# An antibody Fv against a DUF4939 domain-containing protein

Target, a DUF4939 domain-containing protein from Elapidae: IKGMGKKGGSSRPGAPVGAIARRRRTPKVPPLEVKYGGDPKELGFFLAQVWNHMEEYGEDFSSEAAKVRCVTRALEGTAAKWMVTLHNDNDPLLMNYDLFMTRLQGWIE

Starting Fv, numbered sequentially along each chain: VH: QVQLVQSGAEVKKPGASVKVSCKAFGYTFTSHLLHWVRQAPGQGLEWVGWIRPRSGRTNYAQKFQGRVTMTRDTSISTAYMELSRLRSDDTAVYYCARRGPAFTEFAIWGQGTMVTVSS VL: DIQMTQSPSSVSASVGDRVTIACRASESIYILLNWYQQRPGKAPQLLIYAGSKLQSGVPSRFSGSGSGTDFTLTINSLQPEDFATYYCQQGKRLPRTFGGGTKLEIK

Co-folded model of the target and the binder:
């Protein structure tokens, strides 16, 4: 019998499951504090904020897709419409942060 | 309300080490990088490096690689910068600094710590 | 490393004057340029970030402009408290690098 009690020595099978478990969906990285609606005059400022955010938290993201989702959650208006087309097309940009940011930057050229 | 408070002035001889502290107040210490910037008397500003308090990971300017060590103690919200094998041209005010809200660049600075290296 | 060249190194001006300070980066930093004011014996204080955005609490007589490699800080209607040294700083790459500073002397 595997009598090695886990955590705290309580011997109930499955004991302390879920009682103090961290939620899997609890974010480890805060969301961006800015939104971007598609105004070309504001794109540079938005990109700067994203780059700084990634310098602060980039290592804490679980995947490239998670980095992209962090950015897409901040998109509104016309920018959100563009992002919807990427989702509808299952575009590989949604899985590559660097390419996504390059495309976003070029979107307003 | 957000504040960085640094340790007091230090006088050191060449070849010694110095360790400067920076205590954070008014924010979640582990949620922002902490940068170190120095300024020699009458000179401009020079970036030394950063520490990520959550993980302890660091990034140093190449000029200081091998001589600087940045650490932190998250239980007291304090970061440290240690510079070894001191030379006279390491005489400077050493600042800790943090980005402001929405990650604006160095909006929050400690008061500075004067480190004097003299024989 | 990105070299930041700041000019002039010093300037004398009178209260009420308009002063401009230039900063040039050795490669494009897009809009990732910051300006700091440093009064004697004090830590630097952020004035302008992202090339042109005013930090909270900074008087509107300060403005920043430029993108790419060439940036300017403008002080309109100079006040006695503006006596200080001004630094630009690029935020694109590590190491963060600063201009050599411009000392503003009030006549």
């Amino acid at each position: 019998i595997k009598g090695m009690g886990k955590k705290g020595g309580s011997s109930r099978p499955g004991a302390p499951v879920g009682a103090i478990a961290r939620r899997r969906r609890t974010p480890k990285v805060p969301p961006l504090e800015v939104k971007y609606g598609g105004d070309p005059k504001e794109l540079g400022f938005f990109l700067a904020q994203v780059w700084n955010h990634m310098e602060e938290y980039g290592e804490d993201f679980s995947s490239e897709a998670a980095k992209v989702r962090c950015v897409t959650r901040a998109l509104e208006g016309t920018a959100a419409k563009w992002m919807v087309t990427l989702h509808n097309d299952n575009d590989p940009l949604l899985m590559n942060y660097d390419l996504f940011m390059t495309r976003l930057q070029g979107w307003i050229e | 309300q957000v504040q960085l408070v640094q340790s007091g002035a230090e006088v050191k001889k060449p070849g010694a080490s110095v360790k400067v502290s920076c205590k954070a107040f008014g924010y979640t210490f582990t949620s922002h990088l902490l940068h170190w910037v120095r300024q020699a008397p009458g000179q401009g500003l020079e970036w030394v490096g950063w520490i990520r308090p959550r993980s302890g990971r660091t990034n140093y300017a190449q000029k200081f690689q091998g001589r600087v060590t940045m650490t932190r103690d998250t239980s007291i919200s304090t970061a440290y910068m240690e510079l070894s094998r001191l030379r006279s041209d390491d005489t400077a005010v050493y600042y800790c600094a943090r980005r402001g809200p929405a990650f604006t660049e160095f909006a929050i600075w400690g008061q500075g710590t004067m480190v004097t290296v003299s024989s | 490393d990105i070299q930041m060249t700041q000019s002039p190194s010093s300037v004398s001006a009178s209260v009420g004057d308009r002063v401009t300070i230039a900063c040039r980066a050795s490669e494009s930093i897009y809009i990732l340029l910051n300006w700091y004011q440093q009064r004697p014996g004090k830590a630097p204080q952020l004035l302008i970030y992202a090339g042109s955005k005013l930090q909270s609490g900074v008087p509107s007589r300060f403005s920043g402009s430029g993108s790419g490699t060439d940036f300017t800080l403008t002080i309109n209607s100079l006040q006695p408290e503006d006596f200080a040294t001004y630094y630009c700083q690029q935020g694109k790459r590590l190491p963060r690098t600063f201009g050599g500073g411009t000392k503003l002397e009030i006549k």

All structures and outcomes here are computed predictions, and none was tested experimentally.

## The VH loops and the target's acidic patch

The VH R99L + VL I31P variant was predicted to engage the target less strongly than the starting design, the first incumbent. VH R99, in CDR-H3, had rested against target N52 and formed salt bridges with target E55 and E56, while VL I31 had touched target G44. The variant could not be placed reliably, so neither swap could be singled out.

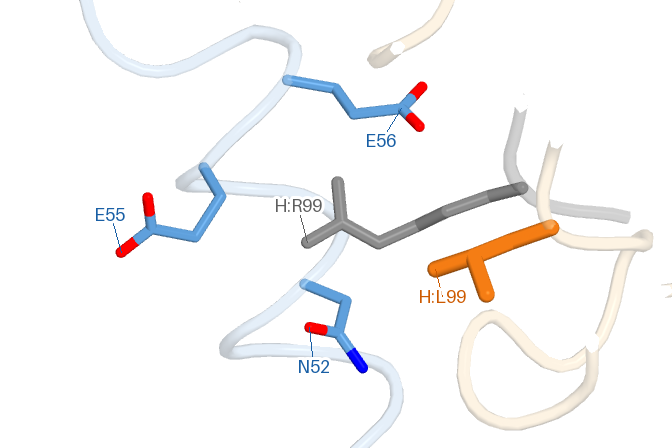
VH R99L beside target N52, E55 and E56, with the old side chain gray, the new one orange and target residues blue. In every panel, a dashed line is a polar contact in that particular model; the text counts only contacts that most of the models share.

In the predictions, VH R52I + VL R96H appeared to compromise binding severely. VH R52, in CDR-H2, had hydrogen-bonded to the backbone of target E55 and E56 and paired with target E59. VL R96, in CDR-L3, had paired with target E55. No dependable structure emerged, but isoleucine and a mostly neutral histidine would be poor substitutes on such an acidic surface.

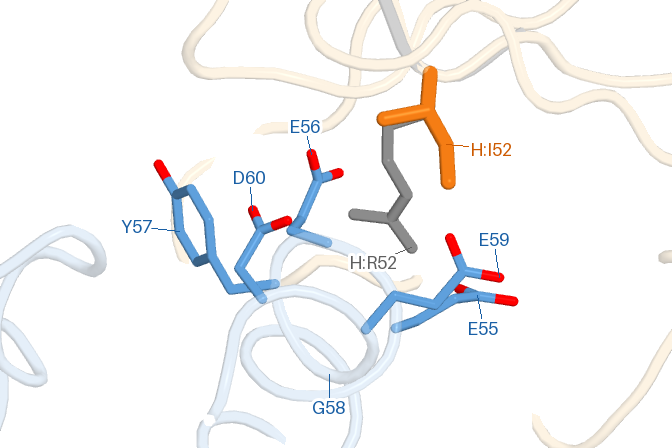
VH R52I, laid onto the incumbent's pose, with target E55 through D60.

VH S31D + VH R57Y yielded a binder expected to grip the target less firmly than the incumbent. VH S31 had made a backbone hydrogen bond to target Y57, and VH R57 a salt bridge to target E59. The new pose was uncertain, though adding an acid and removing a base plausibly worsened the charge match.

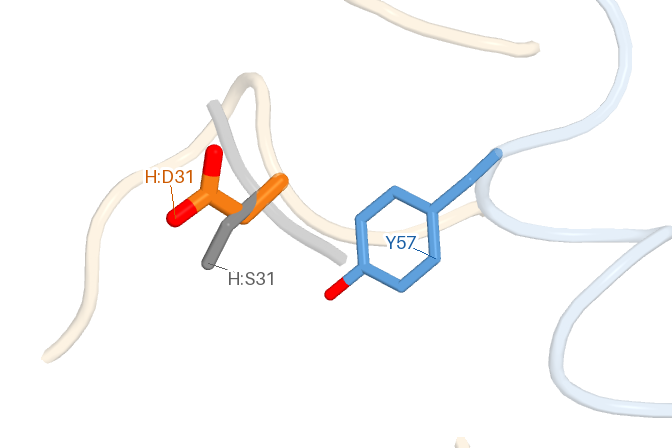
VH S31D next to target Y57.

With VH R99L + VH F103H in place, modelled binding was about the same as for the incumbent, which was retained. VH L99 gave up the salt bridges and only grazed target E56. VH H103 kept the phenylalanine's packing against target N52, H53 and Y57, and hydrogen-bonded to H53 instead of N52. The pose shifted, and a new hydrogen bond from VH W50 to target E55 may have helped offset those lost by VH R52 and VH A102.

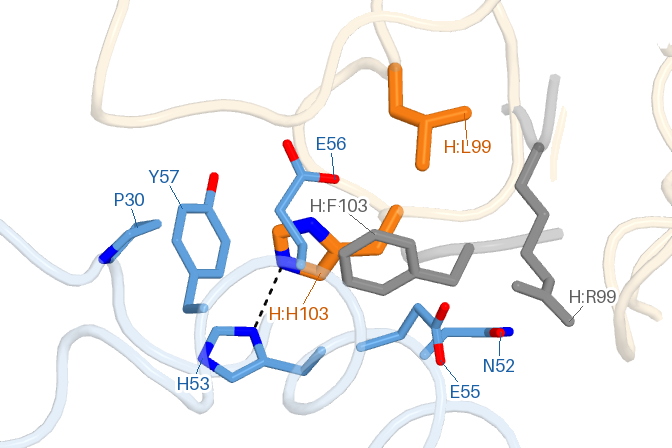
VH F103H and VH R99L among target N52, H53, E55, E56 and Y57.

The VH R54L + VL I31Y variant was computed to engage the target less strongly than the incumbent. Leucine could not reproduce the salt bridge from VH R54 to target D60, and tyrosine added bulk where VL I31 had met target G44. Either could have mattered, as the variant's placement remained unresolved.

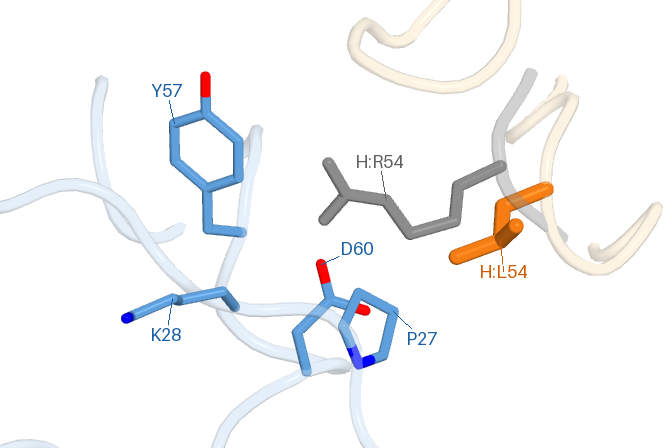
VH R54L near target P27, K28, Y57 and D60.

By the calculations, VH W50L + VL L94S appeared to boost binding, and this variant became the incumbent. Both original residues had only brushed target E55. VL S94 still did, while VH L50 had no consistent contact. Elsewhere, VL Y30 gained packing against target L47, and VL I31 against target A48. The contacts at the swapped positions did not explain the gain.

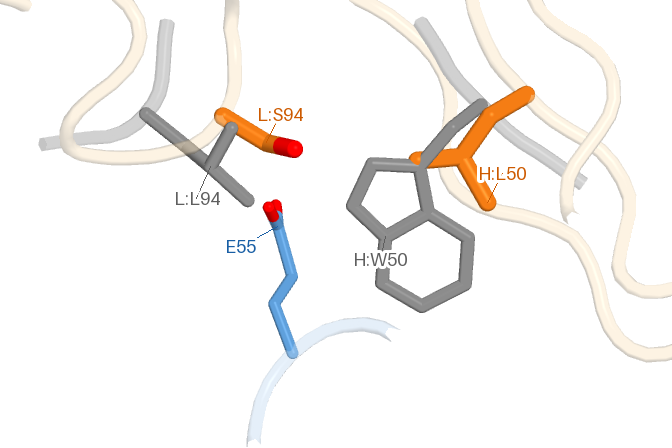
VL L94S and VH W50L with target E55.

VH R52D + VH R57K gave a binder predicted to hold the target far less firmly than the incumbent. Both arginines had lain against target E59 and formed salt bridges with it. No trustworthy pose was obtained. Lysine preserved the charge, so the likelier culprit was aspartate, which would face acids and could not donate the arginine's hydrogen bonds to the target backbone.

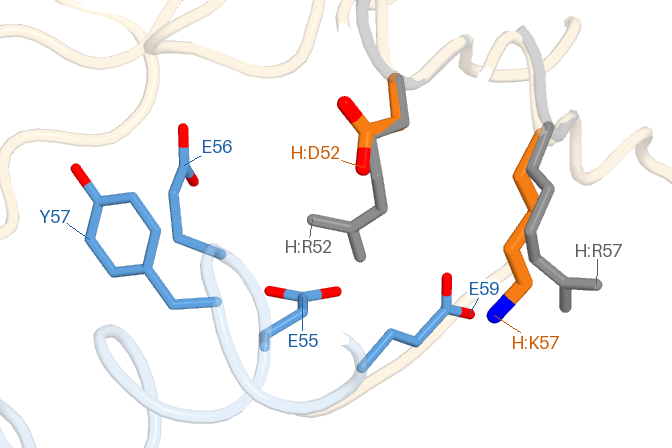
VH R52D and VH R57K, laid onto the incumbent's pose, with target E55, E56, Y57 and E59.

## CDR-H3 and the VL loops along the target helix

With VH F103L + VL K53L in place, predicted binding was far weaker than for the incumbent. VH F103 had nestled among target N52, H53, E56 and Y57, and VL K53, in CDR-L2, had leaned on target F45. Both swaps altered packing sites, but the modelled complex was too uncertain to show what had been lost.

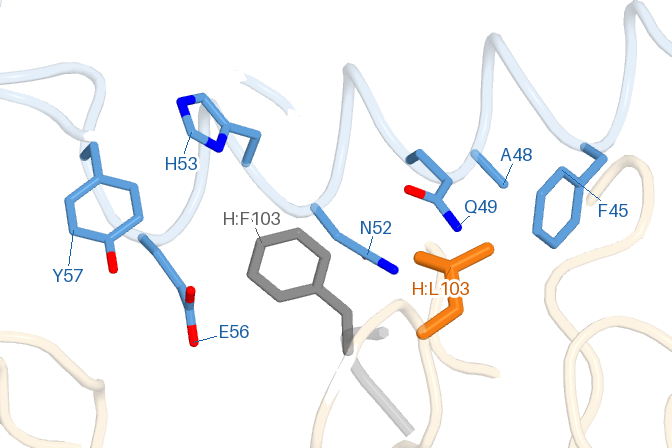
VH F103L with target F45, A48, Q49, N52, H53, E56 and Y57.

The VH F103L + VL I31S variant was predicted to engage the target more strongly than the incumbent and replaced it. VH L103 packed against the same target residues as the phenylalanine. VL S31 gave up the contact with target A48, and in a shifted pose VL Y30 reached target F45 and A48 while VL L32 met F45. The smaller serine may have let CDR-L1 settle differently. Since VH L103 was tolerated here, the preceding loss probably involved VL K53L or that particular pairing.

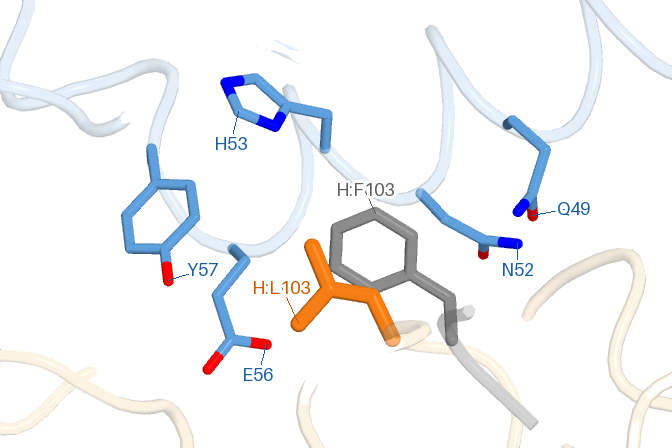
VH F103L amid target Q49, N52, H53, E56 and Y57.

As modelled, VL S31A + VL R96K appeared to compromise binding. VL K96 retained the salt bridge to target E55 but lacked the arginine's hydrogen bond to target N52. VL A31 met target G44, while VL Y30 lost its contact with target F45. Arginine's branched head may have served neighboring partners better than lysine could, although that swap was not isolated.

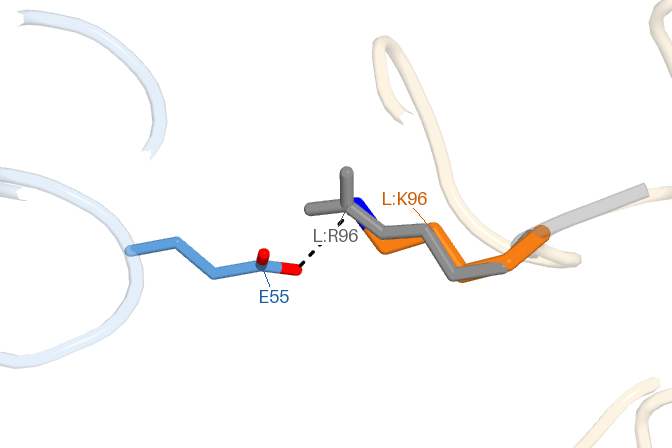
VL R96K beside target E55, with the incumbent laid onto the new pose.

## CDR-H2 and the CDR3 loops around target E55 and E59

VH R57Y + VH T104I produced a binder expected to grip less firmly than the incumbent. VH R57 had packed and paired with target E59, whereas VH T104 had merely skimmed target Q49 and N52. Neither replacement kept a steady contact, making the missing salt bridge the more plausible cause.

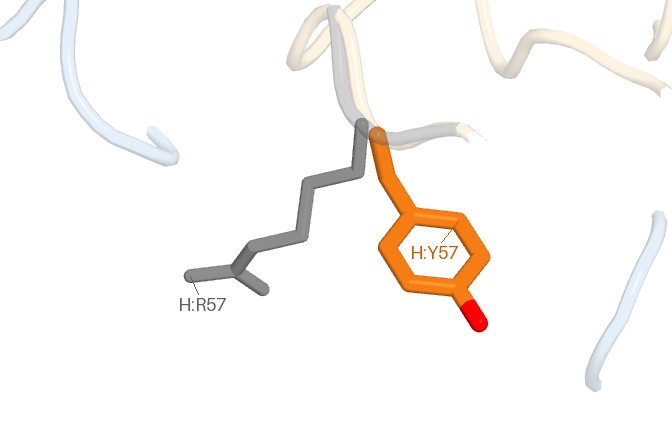
VH R57Y, with the incumbent laid onto the new pose and no target residue near enough to draw.

With VH R52F + VL R96L in place, computed binding was far weaker than for the incumbent. VH F52 still lay against target E59, but without the salt bridge or the hydrogen bonds to the backbone of target E55 and E56. VL L96 lost the links to target N52 and E55. Hydrophobic bulk apparently could not stand in for this polar network.

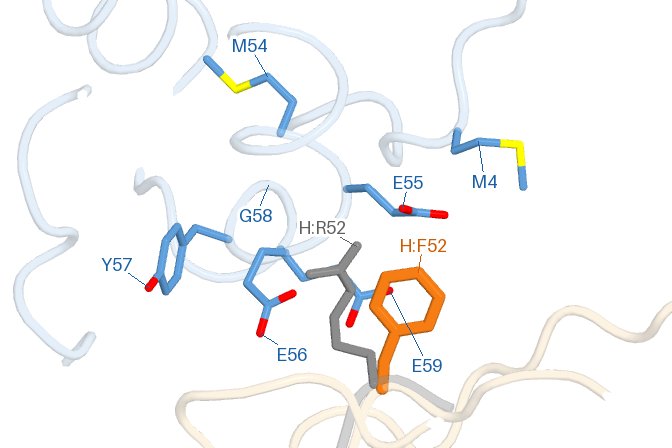
VH R52F with target M4 and M54 through E59.

The VH L50W + VH R99L variant engaged the target more strongly than the incumbent in the predictions, and was carried forward. The restored VH W50 packed against target E55 and hydrogen-bonded to it, where leucine had hardly reached. VH L99 surrendered the salt bridges to target E55 and E56, while VL K92 gained a backbone hydrogen bond to target N52. Tryptophan had also bonded to target E55 in VH R99L + VH F103H, suggesting that it could take over that partner once the arginine was gone.

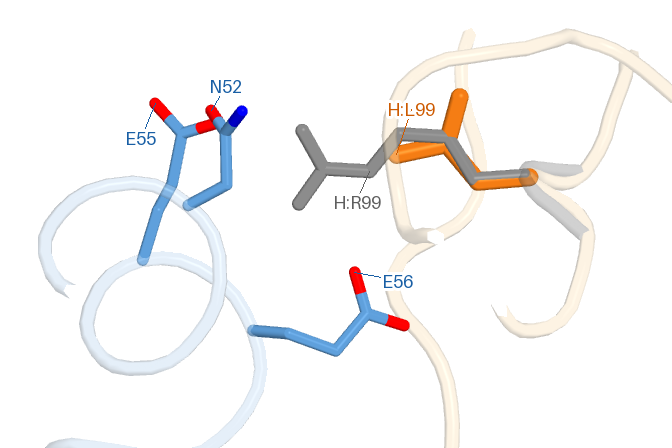
VH R99L alongside target N52, E55 and E56.

According to the modelling, VH W50K + VH R52Y appeared to weaken binding. VH K50 replaced the tryptophan's hydrogen bond to target E55 with a salt bridge. VH Y52 only rested on target E59, whereas the arginine had paired with target E59 and D60 and bonded to the backbone of target E56. The new charge pair seemingly did not cover those losses.

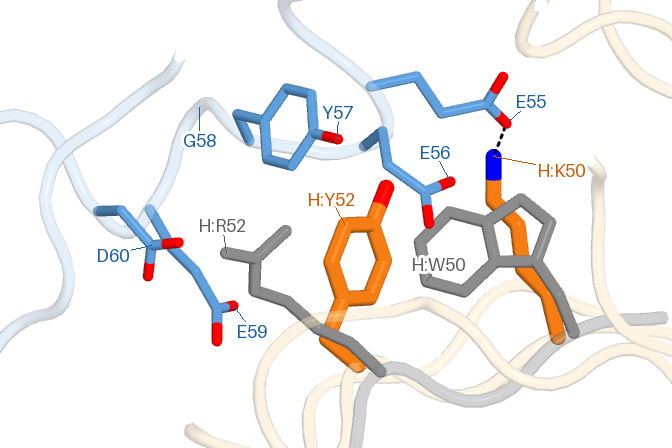
VH R52Y and VH W50K with target E55 through D60.

## CDR-H2 and the VL contacts near target F45

VH R52L + VL Y30S yielded a binder predicted to grip far less firmly than the incumbent. VH L52 touched target E59 but made none of the arginine's polar bonds. VL Y30 had spread over target G44, F45 and A48, of which serine reached only F45. The large drop may have reflected damage at both ends of the interface.

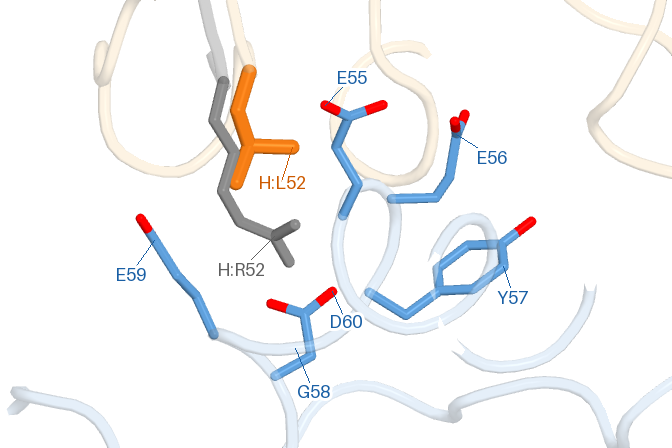
VH R52L facing target E55 through D60.

With VL L32W + VL R93Q in place, predicted binding was weaker than for the incumbent. VL W32 kept the leucine's contact with target F45, hydrogen-bonded to its backbone and reached target Q49. VL Q93 lay against target W51, where the arginine had only grazed target N52. These added contacts did not account for the decline.

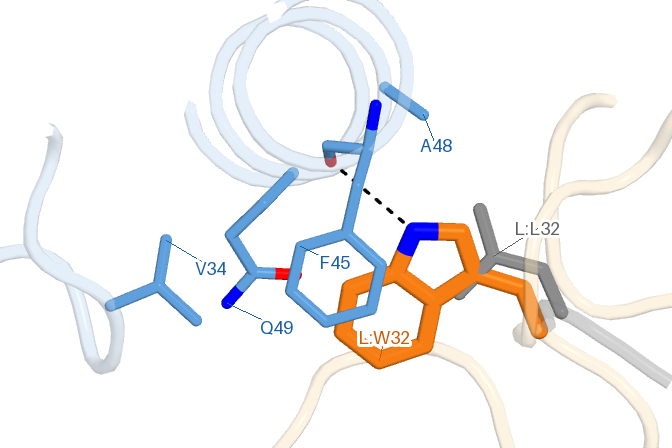
VL L32W with target V34, F45, A48 and Q49.

## The whole interface

The best design carried VH R99L + VH F103L + VL I31S + VL L94S, with VH W50 back as it began, and was predicted to bind far better than the start.

Its sequence: VH: QVQLVQSGAEVKKPGASVKVSCKAFGYTFTSHLLHWVRQAPGQGLEWVGWIRPRSGRTNYAQKFQGRVTMTRDTSISTAYMELSRLRSDDTAVYYCARLGPALTEFAIWGQGTMVTVSS VL: DIQMTQSPSSVSASVGDRVTIACRASESIYSLLNWYQQRPGKAPQLLIYAGSKLQSGVPSRFSGSGSGTDFTLTINSLQPEDFATYYCQQGKRSPRTFGGGTKLEIK

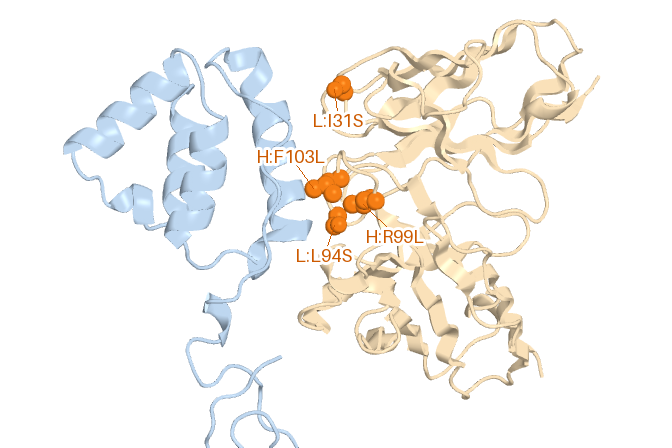
The final complex, with the target pale blue, the binder pale orange and side chains that differ from the start as orange spheres.

Against the target's acidic stretch from E55 to D60, the predictions favored arginines at VH 52, VH 54, VH 57 and VL 96. Every variant that replaced one fared worse, often far worse when VH R52 was involved, although each also carried a second swap. Target E55 further accepted hydrogen bonds from VH W50 and VL S94. Positive charge was not needed everywhere, since leucine served at VH 99 alongside that tryptophan.

For packing, the predictions favored VH L33 against target E55 and E56, a hydrophobic residue such as VH L103 beside target H53 and Y57, and aromatic VL Y30 with VL L32 over target F45, with a small serine between them. They argued against acidic, aliphatic or aromatic replacements for the CDR-H2 arginines, and against assuming that lysine could substitute for arginine. More tentatively, they also disfavored shrinking VL Y30, enlarging VL L32 or putting leucine at VL 53.